The target is the ATP synthase epsilon chain of Mycobacterium tuberculosis: AELNVEIVAVDRNIWSGTAKFLFTRTTVGEIGILPRHIPLVAQLVDDAMVRVEREGEKDLRIAVDGGFLSVTEEGVSILAESAEFESEIDEAAAKQDSESDDPRIAARGRARLRAVGAID

The starting antibody Fv, numbered sequentially along each chain, is: VH: QVQLQESGPGLVKPSQTLSLTCSFSGFSSFSLLLGFGWIRQPSGKGLEWLAYILHFDLTIYNPSLKSRLTISKDTSKNQVSLKITSVTAADTAVYFCARPKLITANYWGQGTLVTVSS VL: DIQMTQSTSSLSASVGDRVTITCRASQRISIFLAWYQQKPGKAVKLLIYYASNLHSGVPSRFSGSGSGTDYTLTISSLQQEDFATYFCQQTDRTPWTFGQGTKLEIK

All structures and binding changes described here are computational predictions, not experimental observations.

The first mutant combines heavy-chain L102Y with light-chain F32S. The leucine rests against target E6, V8 and S77, and the phenylalanine against target N13. Predicted binding is much weaker, so the starting sequence remains the working design. No reliable binding geometry emerges; tyrosine may crowd the leucine's site, or serine may leave target N13 uncovered.

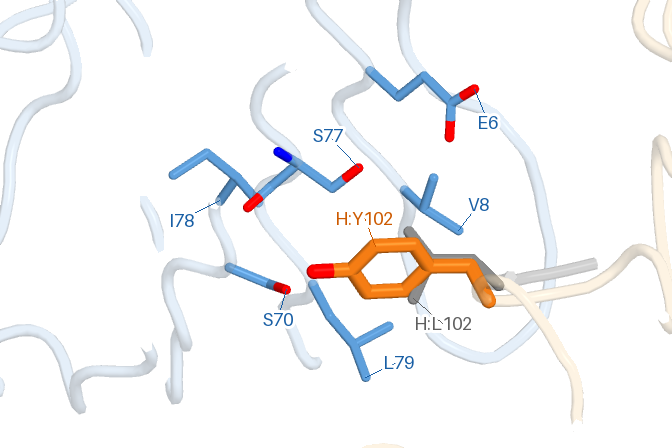
Heavy-chain L102Y is shown near target E6, V8 and S77, with the old side chain gray, the new one orange and target residues blue. Each close-up shows one of several predicted models, with close polar atoms joined by dashes; a bond that most other predictions lack is treated as absent in the text.

Heavy-chain F56A+I60A and light-chain F32Y+D92N come next. Heavy-chain F56 touches target V41 and F68, heavy-chain I60 touches target V10, and both light-chain residues engage target N13. The combination is expected to reduce affinity, though with some doubt. The light-chain pair still holds N13, but the alanines only graze the target, and heavy-chain K101 loses its salt bridge to target E6. Reduced hydrophobic burial may contribute.

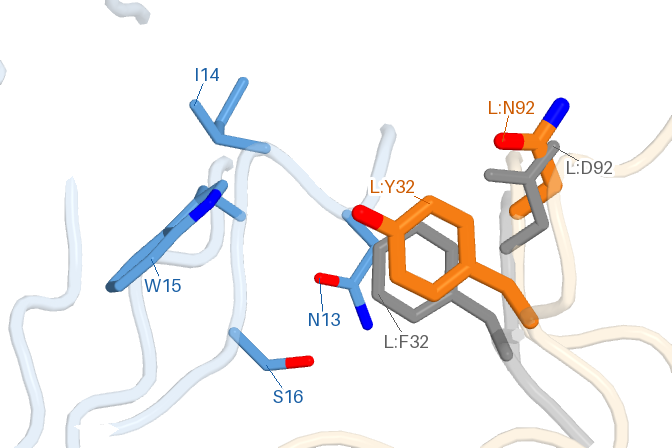
Light-chain F32Y+D92N is shown beside target N13 through S16.

Heavy-chain H55Y with light-chain F32V replaces a CDR-H2 histidine lying on target V41, F68 and L79, along with the ring covering target N13. Predicted binding is far weaker. The antibody cannot be placed with confidence, so contacts do not reveal which mutation is responsible.

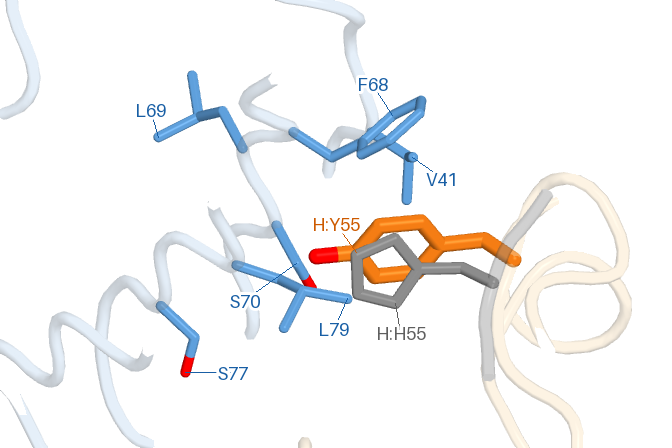
Heavy-chain H55Y is shown with target V41, F68 and L79.

Heavy-chain L58Y and light-chain R93Y alter residues that contact target L79 and R12, respectively. This pair is expected to reduce affinity. Both tyrosines keep those partners, and heavy-chain Y58 also reaches target V10 and F68. However, heavy-chain L54 and H55 lose target L79, and heavy-chain I60 loses target V10, suggesting that the larger ring displaces its neighbors.

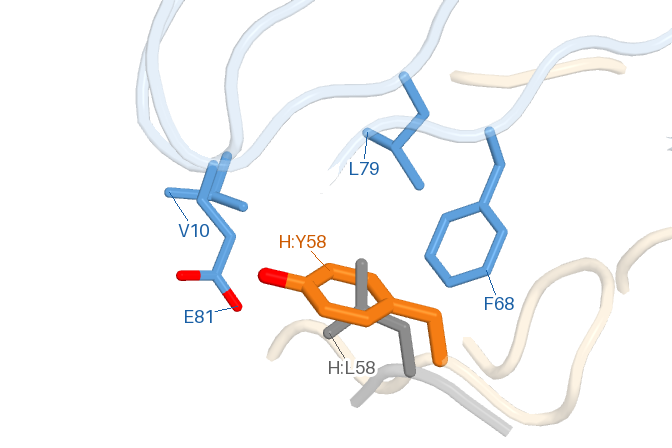
Heavy-chain L58Y is shown among target V10, F68, L79 and E81.

Heavy-chain F30L+L54E changes a CDR-H1 ring set against target P39, L40 and V41 and a CDR-H2 leucine touching target L79. Binding is predicted to be much weaker. No dependable pose results, although placing a charged glutamate against a hydrophobic surface is a plausible penalty.

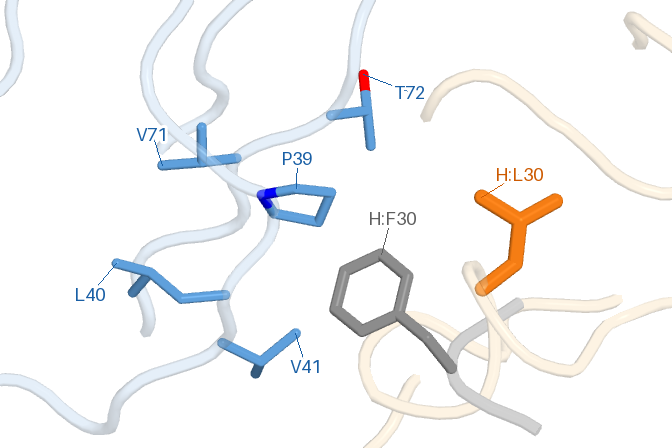
Heavy-chain F30L is shown near target P39, L40 and V41.

In light-chain I31H+T94Y, the original isoleucine has no persistent target contact, while the threonine lies against target D11 and forms a backbone-to-backbone hydrogen bond with it. A large reduction in affinity is expected. The pose is uncertain, but a bulky tyrosine might disturb the close backbone approach of CDR-L3.

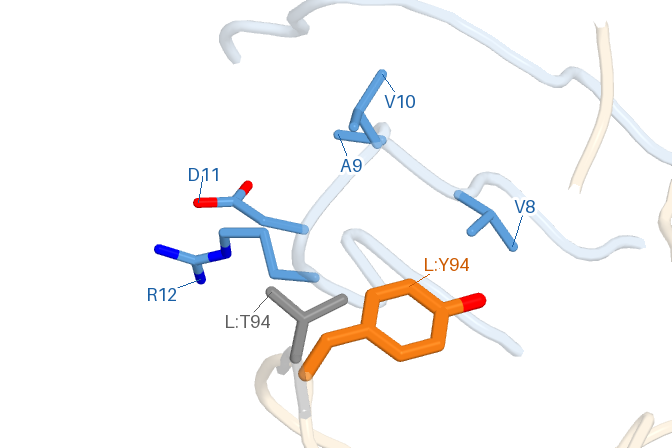
Light-chain T94Y is shown beside target V10, D11 and R12.

Heavy-chain F56I with light-chain Y50L removes two aromatic rings. The phenylalanine covers target V41 and F68; the tyrosine touches target S16 and hydrogen-bonds to target E6. Predicted binding is far weaker, and the binding mode is unresolved. Leucine cannot supply the tyrosine's hydrogen bond, which may account for part of the loss.

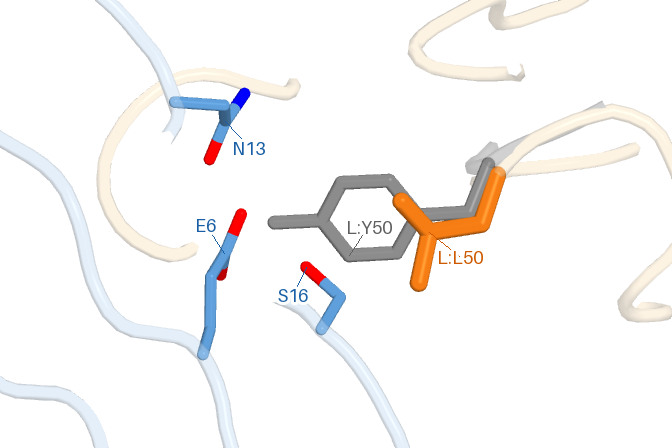
Light-chain Y50L is shown with target E6, N13 and S16.

Heavy-chain F56Q+L102Y changes the ring over target V41 and F68 together with the CDR-H3 leucine on target E6, V8 and S77. It is expected to reduce affinity sharply. There is no trustworthy pose to interpret, but L102Y is shared with the first mutant, raising the suspicion that tyrosine fits poorly here.

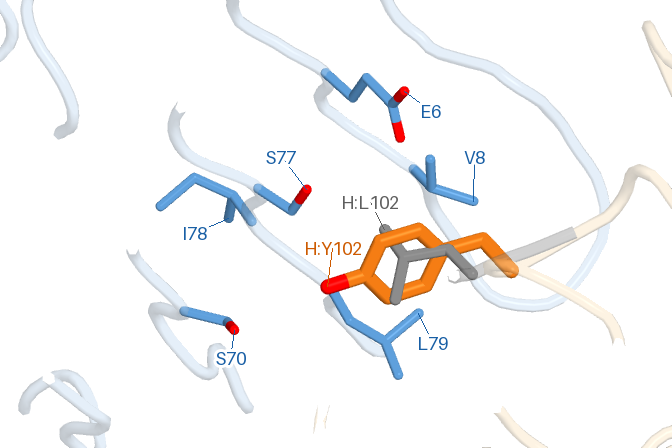
Heavy-chain L102Y is shown against target E6, V8, S77 and L79.

Heavy-chain F30Y is paired with light-chain D92S. The phenylalanine contacts target P39, L40 and V41, and the aspartate bonds through its backbone to target N13. Predicted binding is stronger, and this mutant becomes the working design. Heavy-chain Y30 now lies on target T72, while heavy-chain L54 and L102 gain target F68. Light-chain S92 preserves the backbone bond, which needs no side-chain atoms. The benefit may come from heavy-chain repacking, though neither mutation is tested alone.

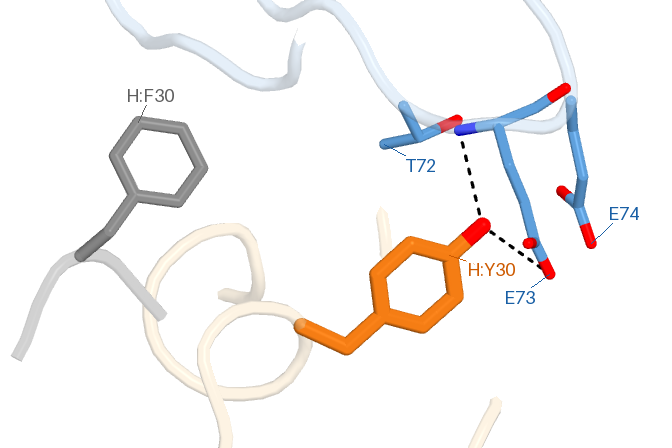
Heavy-chain F30Y is shown near target T72, E73 and E74, with the previous binder superimposed on the new pose.

Heavy-chain L54M+I60K is combined with light-chain Y50H+S92D. The original heavy-chain pair covers target F68, L79 and V10, while the light-chain pair hydrogen-bonds to target E6 and N13. Predicted binding is much weaker than for the working design, with no well-defined pose. A charge beside target V10 and loss of the tyrosine hydroxyl are both possible causes.

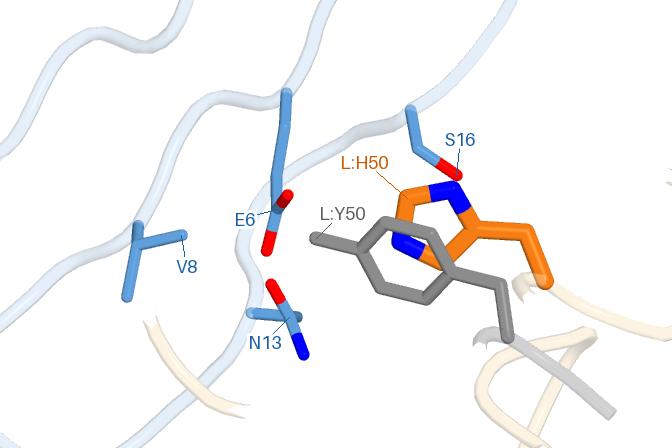
Light-chain Y50H is shown with target E6, V8, N13 and S16.

Heavy-chain I60A+K101R alters the isoleucine on target V10 and the lysine that forms salt bridges with target E6 and E74. The mutant is expected to reduce affinity. Arginine keeps both bridges, whereas alanine scarcely reaches V10 and nearby heavy-chain contacts rearrange. The shortened side chain therefore seems the likelier cause.

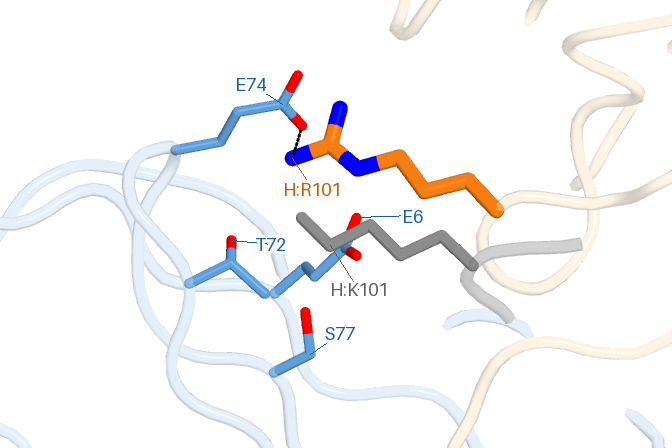
Heavy-chain K101R is shown near target E6 and E74.

The next mutant carries heavy-chain Y30D+F56A and light-chain F32Y+S92D. Beforehand, heavy-chain Y30 touches target T72, heavy-chain F56 spans target V41, A42, Q43 and F68, and both light-chain residues engage target N13. The set is expected to enhance affinity, and all four mutations enter the working design. Light-chain Y32 keeps N13 and adds a hydrogen bond to the backbone of target S16, while light-chain D92 retains its backbone bond. Heavy-chain A56 still meets target F68, and heavy-chain D30 only brushes target T72. The new hydrogen bond may outweigh the lost packing. F56A and F32Y also occur in the second mutant, so their value probably depends on accompanying residues, perhaps heavy-chain I60.

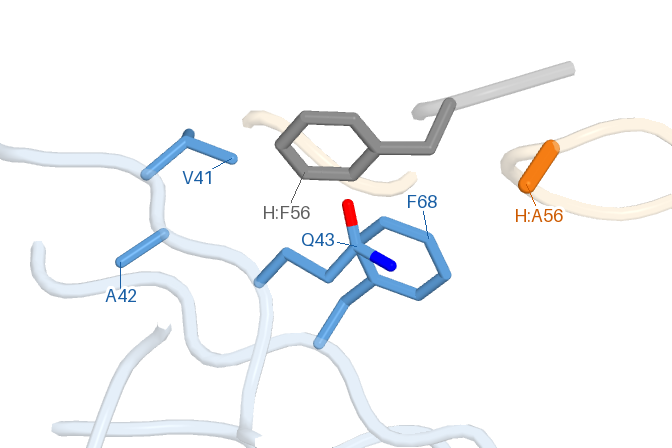
Heavy-chain F56A is shown with target V41, A42, Q43 and F68.

Heavy-chain D30N with light-chain Y32K+T91Y+D92T changes the marginal contact with target T72 and three residues gathered around target N13. Predicted binding is far weaker. The antibody adopts a different pose: light-chain K32 forms a salt bridge with target D46, and light-chain Y91 and T92 hydrogen-bond through their backbones to target Q43. Heavy-chain N30 finds no stable partner. The new polar contacts apparently cannot replace the network around target N13.

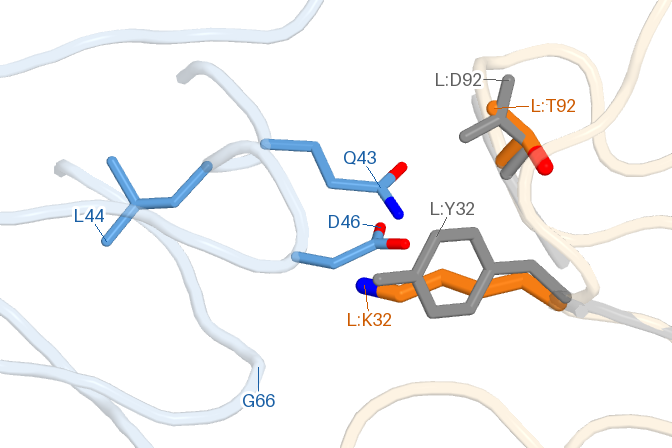
Light-chain Y32K+D92T is shown near target Q43 and D46, with the previous binder superimposed on the new pose.

Heavy-chain L33N+L102W replaces one leucine on target S70 and another on target E6, V8 and L79. This is expected to reduce affinity greatly, even though the asparagine hydrogen-bonds to S70 and the tryptophan to E6. Heavy-chain I103 and light-chain T91 both lose target N13, and heavy-chain L58 loses target L79. The large indole may push neighboring loops out of position.

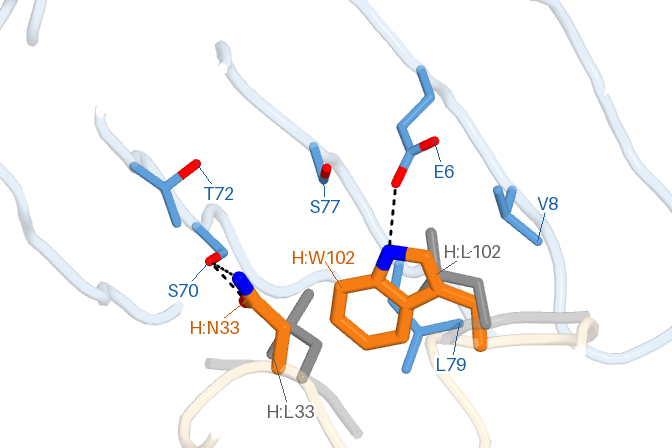
Heavy-chain L33N+L102W is shown with target E6, V8, S70 and L79.

Heavy-chain L32F+L102K is tested with light-chain Y50S+T91L. Between them, the leucines contact target V41, E6, V8 and L79; the light-chain residues hydrogen-bond to target E6 and N13. Modelled binding is much weaker, and the placement is too uncertain to interpret. Burying lysine at a largely hydrophobic site and removing the tyrosine ring could each be costly.

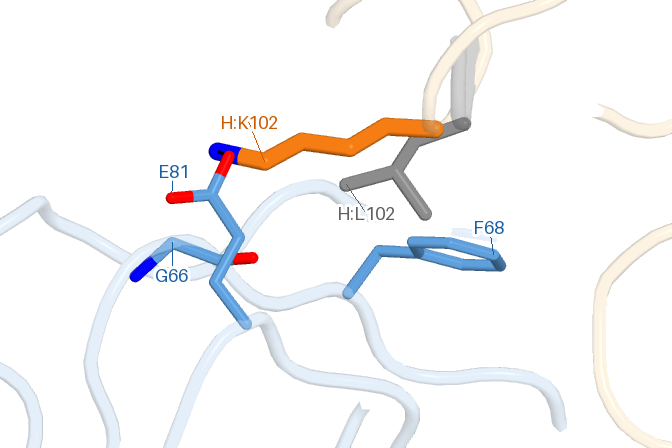
Heavy-chain L102K is shown near target G66, F68 and E81, with the previous binder superimposed on the new pose.

Heavy-chain L32I+K101R changes a CDR-H1 leucine touching target V41 and the lysine paired with target E6. Predicted binding is stronger, and the working design takes on both mutations. Isoleucine reaches target F68 and S70 as well as V41, arginine maintains the salt bridge, and heavy-chain L33 gains target S77. A closer fit of the β-branched isoleucine is a reasonable explanation, since K101R earlier accompanies a predicted loss, but the two effects are not separated.

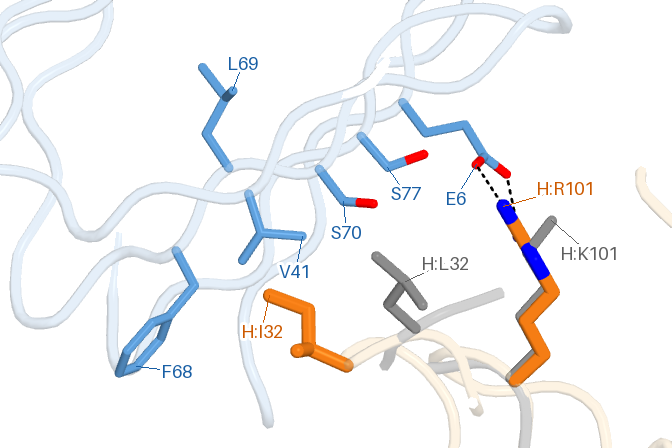
Heavy-chain L32I+K101R is shown with target E6, V41, F68 and S70, with the previous binder superimposed on the new pose.

Heavy-chain L102V with light-chain Y32H alters the leucine on target E6, V8 and L79 and the tyrosine spanning target N13 and S16. The pair is expected to reduce affinity substantially. Valine no longer reaches L79, histidine lacks the bond to S16, and the pose shifts, taking heavy-chain I32 and L33 off target S70. Both replacements may be too short to hold the original arrangement.

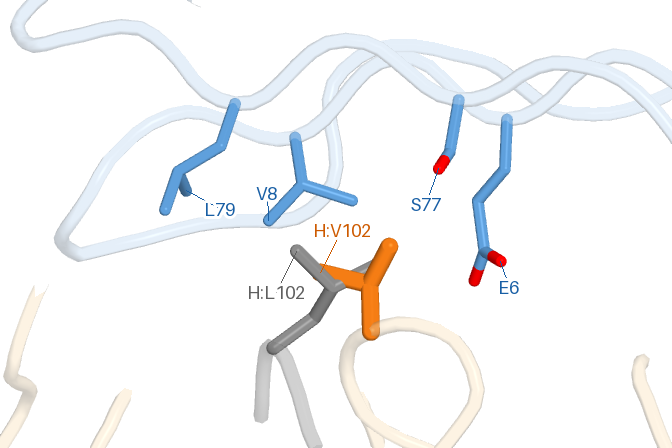
Heavy-chain L102V is shown beside target E6, V8, S77 and L79.

The best design overall carries heavy-chain F30D+L32I+F56A+K101R and light-chain F32Y. Its modelled interface is confident, and its predicted binding is far stronger than that of the starting antibody. Its sequence is: VH: QVQLQESGPGLVKPSQTLSLTCSFSGFSSDSILLGFGWIRQPSGKGLEWLAYILHADLTIYNPSLKSRLTISKDTSKNQVSLKITSVTAADTAVYFCARPRLITANYWGQGTLVTVSS VL: DIQMTQSTSSLSASVGDRVTITCRASQRISIYLAWYQQKPGKAVKLLIYYASNLHSGVPSRFSGSGSGTDYTLTISSLQQEDFATYFCQQTDRTPWTFGQGTKLEIK

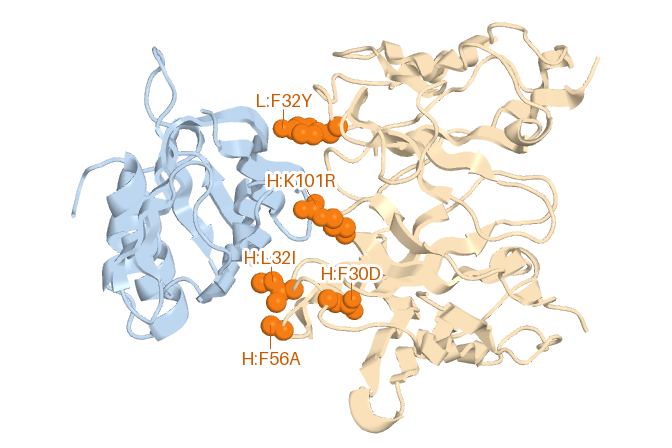
The final complex is shown with the target pale blue, the binder pale orange and side chains that differ from the start as orange spheres.

The predictions favor a binder that covers the target's exposed strands with medium-sized hydrophobic side chains. Heavy-chain I32 lies on target V41, F68 and S70, while heavy-chain L54, L58, L102 and I103 together cover target V8, V10 and L79. Leucine appears best suited to heavy-chain position 102: larger, smaller and charged replacements all accompany much weaker predicted binding, although always alongside other mutations. Heavy-chain positions 30 and 56 need not be aromatic, whereas heavy-chain I60 seems worth retaining.

Polar contacts complete the favored interface. Target E6 pairs with a positive side chain at heavy-chain position 101 and hydrogen-bonds to light-chain Y50. Tyrosine at light-chain position 32 covers target N13 and reaches the backbone of target S16, while light-chain T91, D92 and T94 use their backbones to hold target N13 and D11. The predictions disfavor mutants that shrink light-chain residues 32 or 50, add bulk at light-chain positions 91 or 94, put charge on the hydrophobic patch, or gain local contacts with a large ring at the expense of its neighbors.